Scientist: Which surface of the target does the binder cover?

Colleague: The target is a DUF427 domain-containing protein from Rhodospirillales. The binder, an antibody Fv, covers a patch of strands and loops where aromatic side chains and prolines mix with charged residues. Both the structures and the effects on binding are computed, and none has been tested experimentally.

Scientist: Here is the target: MTDESHRAEISMAGEPYVAKVAGVTVARSDRAMVLEEVYGEKSYPPVIYFPREDVAAESLQPTDHHSHCPIKGDASYFTVKADGEALENAAWTYPQPLPQAAAVKGYVAFYPDKVIVERA

And the starting Fv: VH: QVQLQQSGDDLVKPGASVKLSCKASGYRFKYSNMDWIKQRPGQGLEWIGRIYPKSRDTYYNEIFKGKATLTVDISSSTAYIQLSSLSSEDSAVYFCARLDFQLYKLDYWGQGTSVTVSS VL: DIQMTQSPASLSASVGETVTITCRTSGDVYNILAWYQQKQGKSPQLLVYNADNLADGVPSRFSGSGSVTQYTLKISSLQPEDFGNYYCQHGYLIPFTFGGGTKVEIK

Computed backbone of the complex, before any changes:
Amino acid sequence: MTDESHRAEISMAGEPYVAKVAGVTVARSDRAMVLEEVYGEKSYPPVIYFPREDVAAESLQPTDHHSHCPIKGDASYFTVKADGEALENAAWTYPQPLPQAAAVKGYVAFYPDKVIVERA
Amino acid sequence: QVQLQQSGDDLVKPGASVKLSCKASGYRFKYSNMDWIKQRPGQGLEWIGRIYPKSRDTYYNEIFKGKATLTVDISSSTAYIQLSSLSSEDSAVYFCARLDFQLYKLDYWGQGTSVTVSS
Amino acid sequence: DIQMTQSPASLSASVGETVTITCRTSGDVYNILAWYQQKQGKSPQLLVYNADNLADGVPSRFSGSGSVTQYTLKISSLQPEDFGNYYCQHGYLIPFTFGGGTKVEIK
């Protein structure tokens, strides 16, 4: 159990989102979730999580990279491929998330500095 | 290739202000947090604060509130730190570093800018 | 703020030796703990994140371990390029804080 000052808050995005690489859509969903990671009164910028079935399967190549978050759990990573681009470890998923991240189990998120994520 | 190119070293007078720059390339600057770190000669590292370029949201180590002001210019992919009311304790090397928010690590660092406050 | 106590402050070792540096934290950092190498006059370079994950391009002779409040960086078979300063850093909460550093010198 982590300190209460470090927590995750998850809600439905409530509108369609897309993820793009070099103008090519790699994900589009009406059911995206928004995760905000909070440190006391401050938060990181919100992260958009896409249901796995709403991500183009051919654009995700699993990698050996992994990470651990004390409130979200263990993440697995993908290289994102589209239009001749290959963005190493540019997406992640929590296959078995901890309770605070349960709502995004198996969802896919993208690094926004590598993959354009925006309202559709 | 991610690169952070910092402005040249400065010699400044006590009581003055200085504004240091950190120009980013090789990634989407607007969507990645930038941290600033201070290192006094022969001493360790102190985290100053963070800015998220898209929102301009800032986060400061309490000991640097009132001393440091973080800003960005998105069109030039440049982050800035302004240090005010300079004293000898502000003589240090100042680094910019990119935060990987998913891994909670500072993965790329600028080369540092040395600020010397004349006595 | 979480305080970081790093030991030793300095050590001397020969090429080929194995050295160990420790970092104690004043509270649980939940393995969000990084190690950096800084050579004289240069910027820090990330070696390890999440306590035991090696950063890209870092030689396998570096390894990290630990949990809760005690973390270790191990450098097996020291090479000439490994001499310099080493810092731990937690990223669990803001402010990030760094250990006081360990200077690794050639014997």
């Amino acid at each position: 159990m982590t300190d209460e000052s470090h927590r995750a808050e998850i809600s439905m995005a409530g509108e369609p989102y897309v993820a793009k690489v070099a103008g090519v859509t790699v994900a589009r969903s009406d059911r995206a979730m928004v995760l905000e990671e909070v440190y006391g009164e401050k938060s990181y910028p919100p992260v958009i999580y896409f249901p796995r079935e709403d991500v183009a399967a051919e654009s995700l190549q699993p990698t050996d990279h992994h990470s651990h978050c004390p409130i979200k759990g263990d993440a697995s990573y993908f290289t994102v491929k589209a239009d001749g681009e290959a963005l190493e470890n540019a997406a992640w998923t929590y296959p078995q998330p901890l309770p605070q991240a349960a709502a995004v189990k198996g969802y896919v998120a993208f690094y926004p500095d590598k993959v354009i994520v925006e309202r559709a | 290739q991610v690169q952070l190119q910092q402005s040249g070293d400065d010699l400044v007078k006590p009581g003055a202000s200085v504004k240091l720059s950190c120009k980013a390339s090789g990634y989407r600057f607007k969507y990645s947090n930038m941290d600033w770190i201070k290192q006094r000669p022969g001493q360790g590292l102190e985290w100053i604060g963070r800015i998220y370029p898209k929102s301009r949201d800032t986060y400061y180590n309490e000991i640097f509130k009132g001393k440091a002001t973080l800003t960005v210019d998105i069109s030039s992919s440049t982050a800035y730190i302004q240090l005010s009311s300079l004293s000898s304790e502000d003589s240090a090397v100042y680094f910019c570093a990119r935060l990987d928010f998913q891994l909670y690590k500072l993965d790329y660092w600028g080369q540092g800018t040395s600020v010397t406050v004349s006595s | 703020d979480i305080q970081m106590t790093q030991s030793p402050a300095s050590l001397s070792a020969s090429v080929g030796e194995t050295v160990t540096i420790t970092c104690r934290t004043s509270g649980d950092v939940y393995n969000i703990l990084a190690w950096y190498q800084q050579k004289q006059g240069k910027s820090p370079q990330l070696l390890v994140y999440n306590a035991d994950n090696l950063a890209d391009g870092v030689p396998s002779r570096f390894s990290g371990s630990g949990s809760v409040t005690q973390y270790t960086l191990k450098i097996s078979s020291l090479q000439p390029e490994d001499f310099g300063n080493y810092y731990c850093q937690h990223g669990y909460l803001i402010p990030f804080t760094f250990g006081g550093g360990t200077k690794v010198e050639i014997k």

Colleague: Numbering runs sequentially along each chain. Binder residues carry a VH or VL label, and unlabelled ones are the target's. Each design is compared with the parent, the best so far.

Scientist: Would the binder bind better or worse after VH R28V and VH F101W?

Colleague: Far worse, the predictions say. In CDR-H1, VH Arg28 hydrogen-bonds to the backbone of Pro112 and Val115, which valine cannot do. In CDR-H3, tryptophan keeps the phenylalanine's contacts with Val47, Trp92 and Pro112 but loses Tyr44 and Tyr111. Either substitution could be responsible.

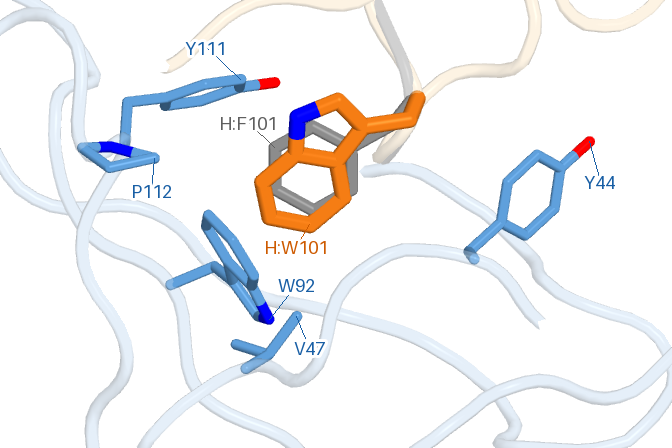
VH F101W near Tyr44, Trp92 and Tyr111, with the old side chain gray, the new one orange and target residues blue. Here and below, any dashes link polar atoms that lie close in one sampled model; the discussion ignores those that don't recur across predictions.

Scientist: How do you rate VH F101T with VL I32Y?

Colleague: Most likely very harmful. Threonine makes no lasting contact where VH Phe101 lies among aromatic and aliphatic side chains. In CDR-L1, tyrosine rests on Pro70 just as isoleucine does. The vacated hydrophobic site is the likelier cause, though the pair isn't separated.

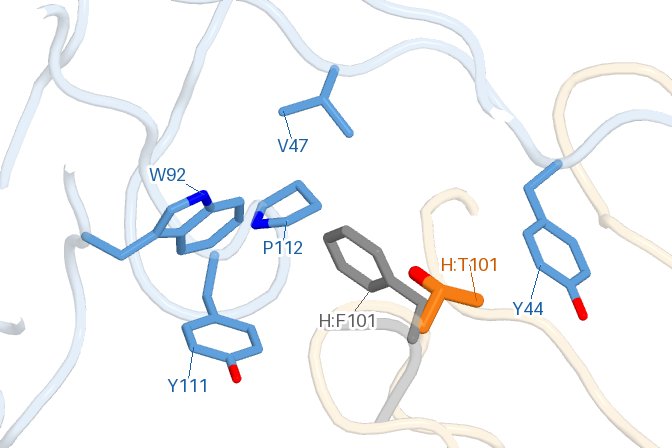
VH F101T with Tyr44, Val47, Trp92, Tyr111 and Pro112.

Scientist: Is VH N33M plus VH Y104H harmful or helpful?

Colleague: Helpful, by prediction, so this becomes the parent. In CDR-H1, VH Asn33 only grazes Tyr44 and Pro45, while methionine's flexible, nonpolar chain settles against both. In CDR-H3, histidine preserves the tyrosine's hydrogen bond to Glu37. The added packing may explain the gain, but the credit belongs to the pair.

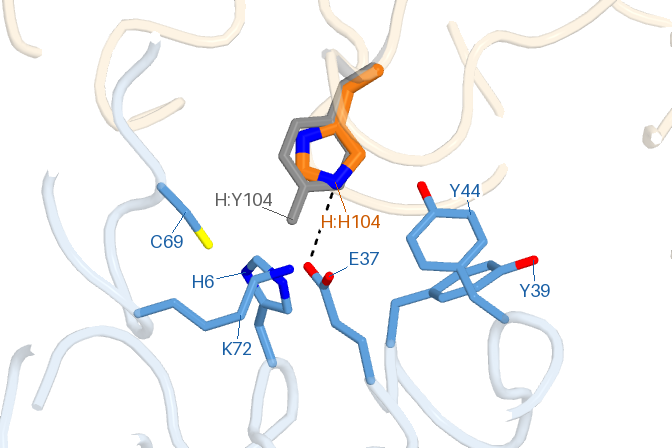
VH Y104H with Glu37, Tyr39 and Tyr44.

Scientist: Is the VH D100N variant a poorer binder than the parent?

Colleague: Yes, it is expected to be much poorer. VH Asp100 in CDR-H3 hydrogen-bonds to Tyr111. Asparagine still touches that residue but loses the bond, and neighboring CDR-H3 contacts with Tyr44 and Val47 go too. A charged carboxylate is a stronger acceptor than an amide, which may matter here.

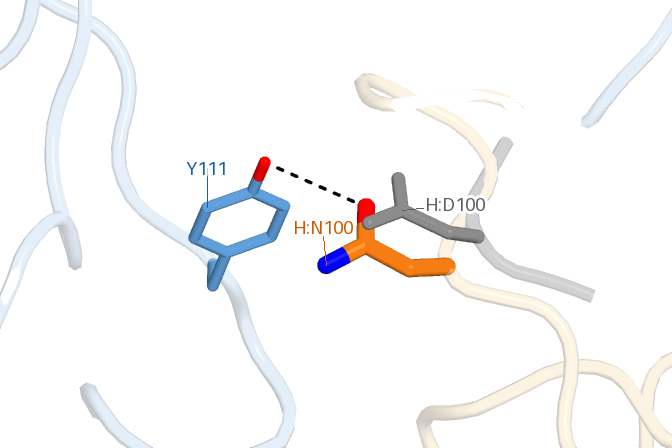
VH D100N beside Tyr111.

Scientist: Would VL Y30D be preferred over the parent?

Colleague: Yes, it is predicted to bind better, and we carry it forward. VL Tyr30 in CDR-L1 lies against Thr2 and Pro70, whereas aspartate only brushes Pro70 and Ile71. Elsewhere, VH Tyr27 gains Asp113, and VH Phe101 trades Trp92 for Pro45. Perhaps the Fv seats differently, but the local contacts don't explain the gain.

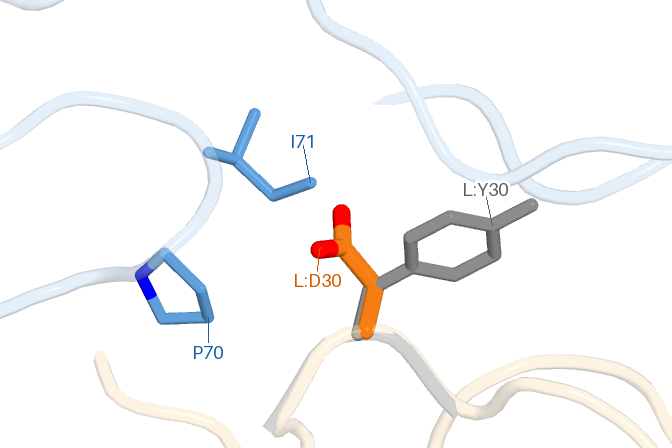
VL Y30D near Pro70 and Ile71, with the old binder overlaid on the new pose.

Scientist: What happens to affinity with VH M33E and VL L93D?

Colleague: Predicted affinity falls. Glutamate keeps the methionine's contact with Pro45 but loses Tyr44, and brings a charge to a largely nonpolar spot. In CDR-L3, aspartate keeps the leucine's contact with Tyr39 but loses Glu4. This design alone can't apportion the blame.

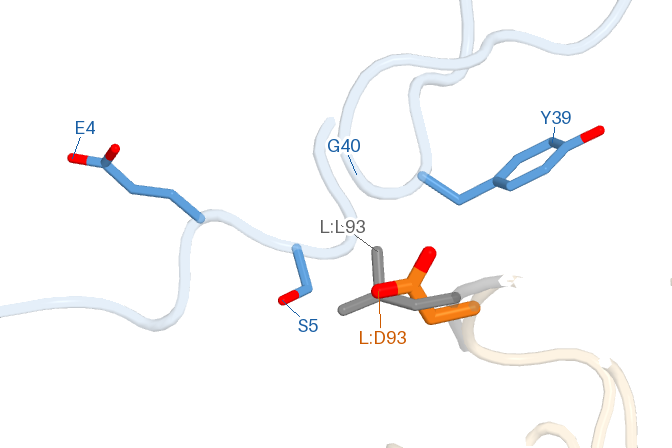
VL L93D with Glu4, Ser5, Tyr39 and Gly40.

Scientist: Better or worse after VH R28Y and VH F101H?

Colleague: Neither, predicted binding is similar, so the parent stays. Tyrosine gives up the arginine's hydrogen bond to Pro112, but keeps the backbone bond with Asp113 and adds packing on Lys114. Histidine holds Tyr44 and Pro45 while losing Val47. Both seem tolerated, unless one offsets the other.

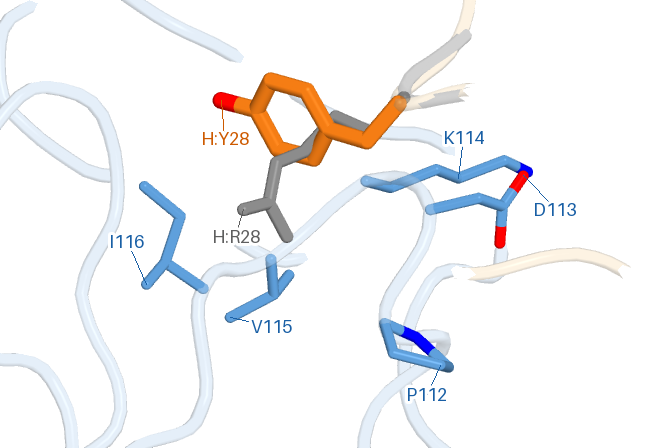
VH R28Y along the stretch from Pro112 to Ile116.

Scientist: And your rating of VL L93D alone?

Colleague: Most likely neutral, so it isn't adopted. The leucine's packing on Glu4 and Tyr39 gives way to glancing contact with Tyr39 and Gly40, apparently at little cost. That points to VH M33E as the problem in the earlier pair.

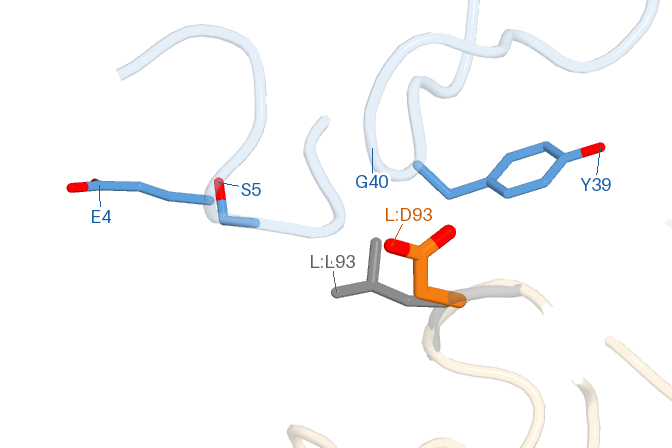
VL L93D with Glu4, Ser5, Tyr39 and Gly40.

Scientist: Is VH Y31P together with VL L93D harmful or helpful?

Colleague: Helpful, according to the predictions, and both enter the parent. In CDR-H1, proline sits against Pro112 as tyrosine does, while the aspartate again hardly engages. VL Ile94 also picks up Lys42. Since VL L93D alone appears neutral, the proline probably drives the gain, perhaps by stiffening its loop.

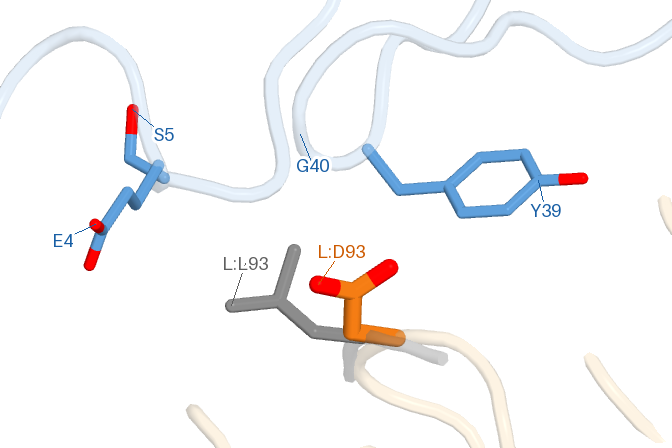
VL L93D with Glu4, Ser5, Tyr39 and Gly40.

Scientist: Does VL Y92S with VL I94F make a poorer binder?

Colleague: No, an equivalent one in the model, and the parent stays. In CDR-L3, serine loses the tyrosine's packing on Ser5 and His6, but its backbone still hydrogen-bonds to His6. Phenylalanine keeps the isoleucine's contact with Lys42 and drops Tyr39. These side chains seem to have some latitude.

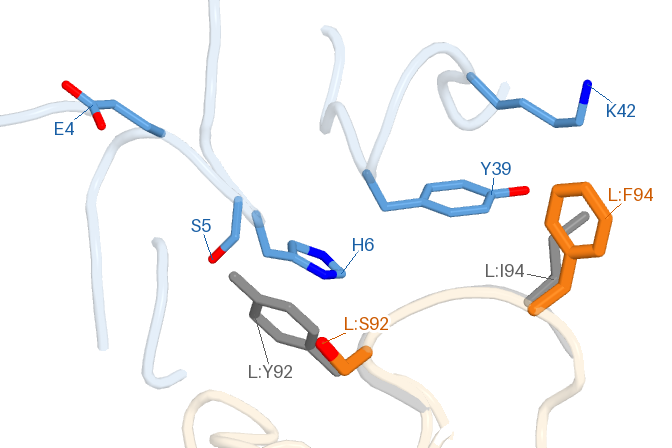
VL Y92S and VL I94F with Ser5, His6, Tyr39 and Lys42.

Scientist: Would you prefer VH D100V plus VL D56S over the parent?

Colleague: No, the parent is predicted to bind far better. Valine touches Tyr111 but cannot replace the aspartate's hydrogen bond. In CDR-L2, VL Asp56 only skims His65, and serine has no stable contact. Given the asparagine result, I suspect mainly the loss of VH Asp100.

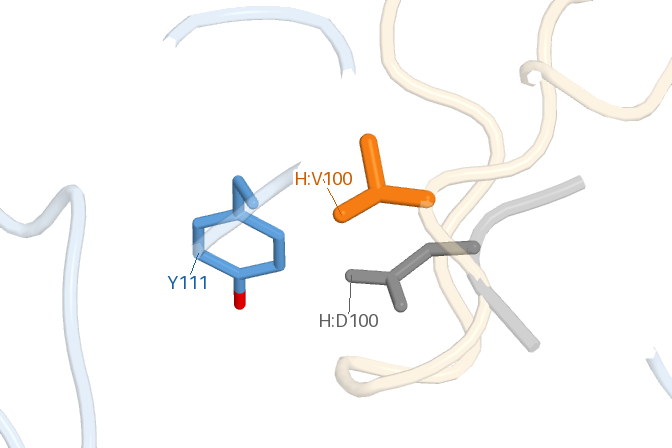
VH D100V beside Tyr111.

Scientist: What does VH L103T do to affinity?

Colleague: It is expected to fall. VH Leu103 in CDR-H3 rests on Ser67, and the shorter threonine scarcely reaches Ser67, Tyr77 or Tyr111. The backbone hydrogen bond from VH Gln102 to Lys72 also disappears. Threonine may leave this space underfilled.

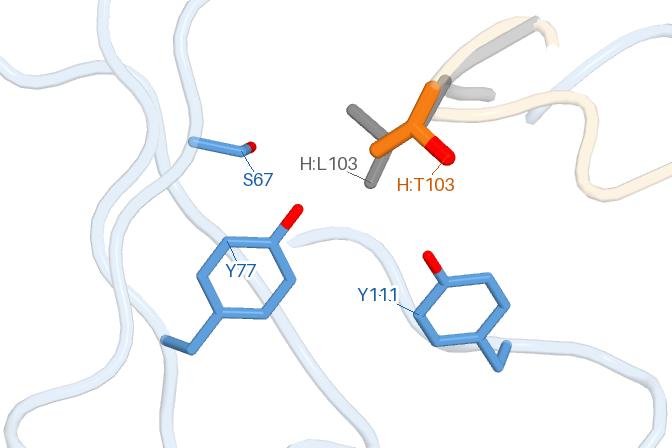
VH L103T with Ser67, Tyr77 and Tyr111.

Scientist: Would binding be better or worse after VH L103F?

Colleague: Far worse, in the model. Phenylalanine leaves Ser67 and reaches Ala75, Tyr77, Trp92 and Tyr111, but VH Gln102 loses a hydrogen bond to Lys72. Both replacements disturb that link, so leucine's size and shape may suit the loop better than extra packing does.

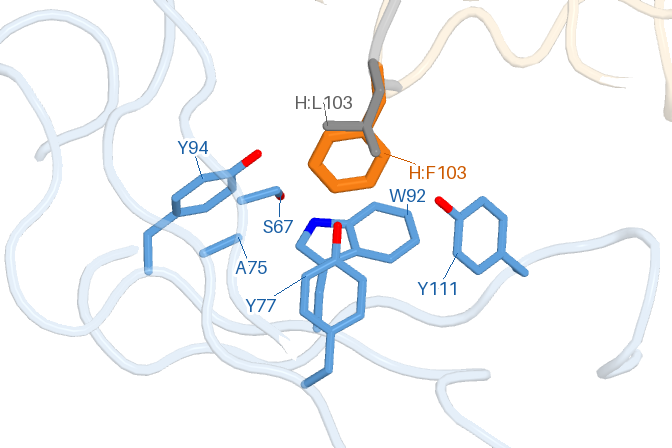
VH L103F with Ser67, Ala75, Tyr77, Trp92 and Tyr111.

Scientist: How would you rate VH Y59E?

Colleague: Neutral, most likely, so we keep the parent. In CDR-H2, glutamate retains the tyrosine's packing on Lys42 and adds a hydrogen bond to Tyr39, while VL Ile94 loses Lys42. The gain and loss may cancel.

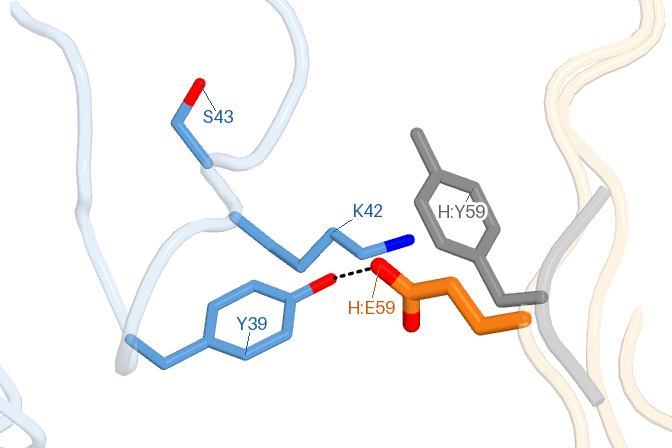
VH Y59E with Tyr39, Lys42 and Ser43.

Scientist: Is VH R50Y with VH R98N harmful or helpful?

Colleague: Very harmful, by prediction. At VH position 50 in CDR-H2, both arginine and tyrosine make only marginal contact. VH Arg98 at the base of CDR-H3, however, forms a salt bridge with Asp113, and the short, neutral asparagine loses touch. That is the likelier cause, though it isn't isolated.

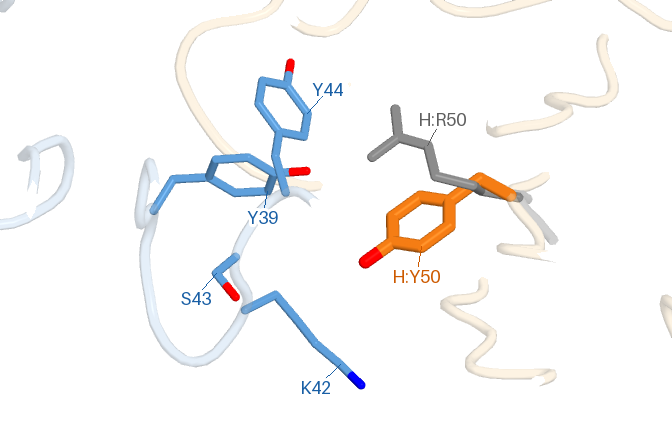
VH R50Y with Tyr39, Lys42, Ser43 and Tyr44.

Scientist: Is the VL Y49F variant a poorer binder?

Colleague: No, it is modelled as equivalent and isn't carried forward. This framework tyrosine only grazes Ser67 in the parent, and phenylalanine makes no persistent contact. The hydroxyl seems dispensable.

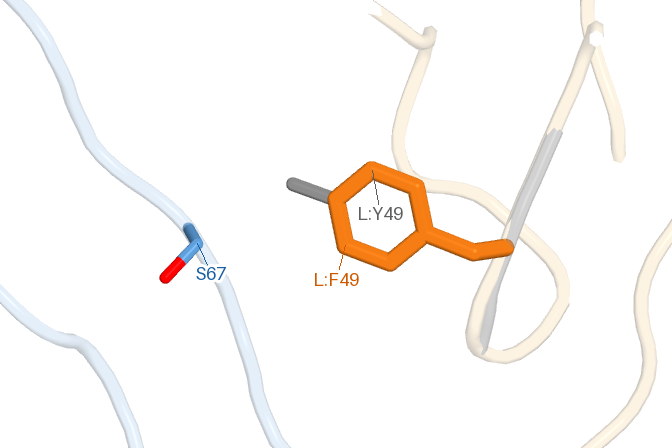
VL Y49F near Ser67.

Scientist: Would VH P31W with VL G91W be preferred?

Colleague: No, the parent is expected to bind better. The CDR-H1 tryptophan adds Asp113 to the proline's contact with Pro112. In CDR-L3, where glycine only skims His6, tryptophan forms a backbone hydrogen bond to it. Yet VH Gln102 loses its backbone bond to Lys72. Either bulky ring could strain its loop, but the contacts don't settle it.

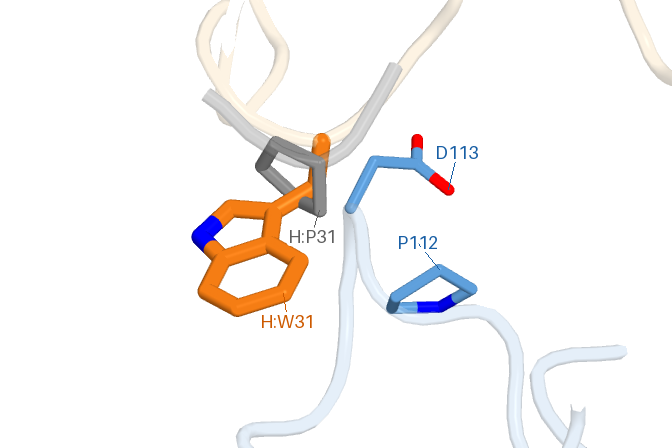
VH P31W with Pro112 and Asp113.

Scientist: Which design comes out best overall?

Colleague: The one carrying VH Y31P, N33M and Y104H with VL Y30D and L93D. It is predicted to bind far better than the start, with a confidently modelled interface.

Its sequence is: VH: QVQLQQSGDDLVKPGASVKLSCKASGYRFKPSMMDWIKQRPGQGLEWIGRIYPKSRDTYYNEIFKGKATLTVDISSSTAYIQLSSLSSEDSAVYFCARLDFQLHKLDYWGQGTSVTVSS VL: DIQMTQSPASLSASVGETVTITCRTSGDVDNILAWYQQKQGKSPQLLVYNADNLADGVPSRFSGSGSVTQYTLKISSLQPEDFGNYYCQHGYDIPFTFGGGTKVEIK

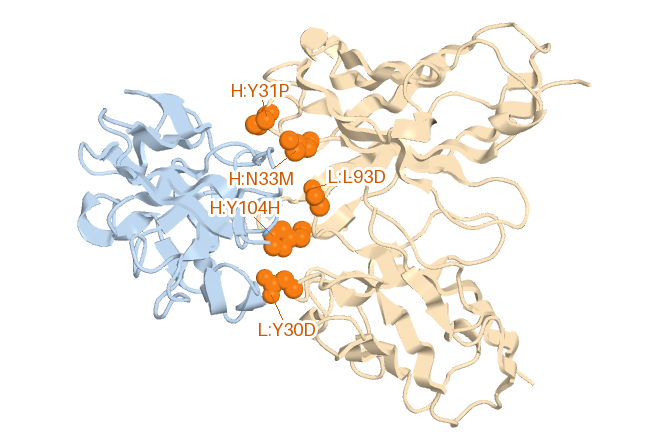
The final complex, with the target pale blue, the binder pale orange and side chains that differ from the start as orange spheres.

Scientist: So what does this target want from a binder?

Colleague: The predictions favor a CDR-H3 with VH Asp100 accepting a hydrogen bond from Tyr111 and, probably, VH Arg98 pairing with Asp113. They favor a modest ring at VH 101 against Tyr44 and Pro45, and leucine at VH 103, beside the bonds from VH Gln102 to Lys72. Histidine at VH 104 serves as a partner for Glu37.

In CDR-H1, they favor nonpolar methionine at VH 33, proline at VH 31 against Pro112, and a large side chain at VH 28 along Asp113 and Ile116. Aspartate is preferred over tyrosine at VL 30, while VH 59 and VL 49 and 92 to 94 look more permissive.

They argue against removing the charge at VH 100, putting an acid at VH 33, or shrinking or enlarging VH 103. On evidence from paired substitutions only, they also discourage threonine or tryptophan at VH 101 and the loss of VH Arg98.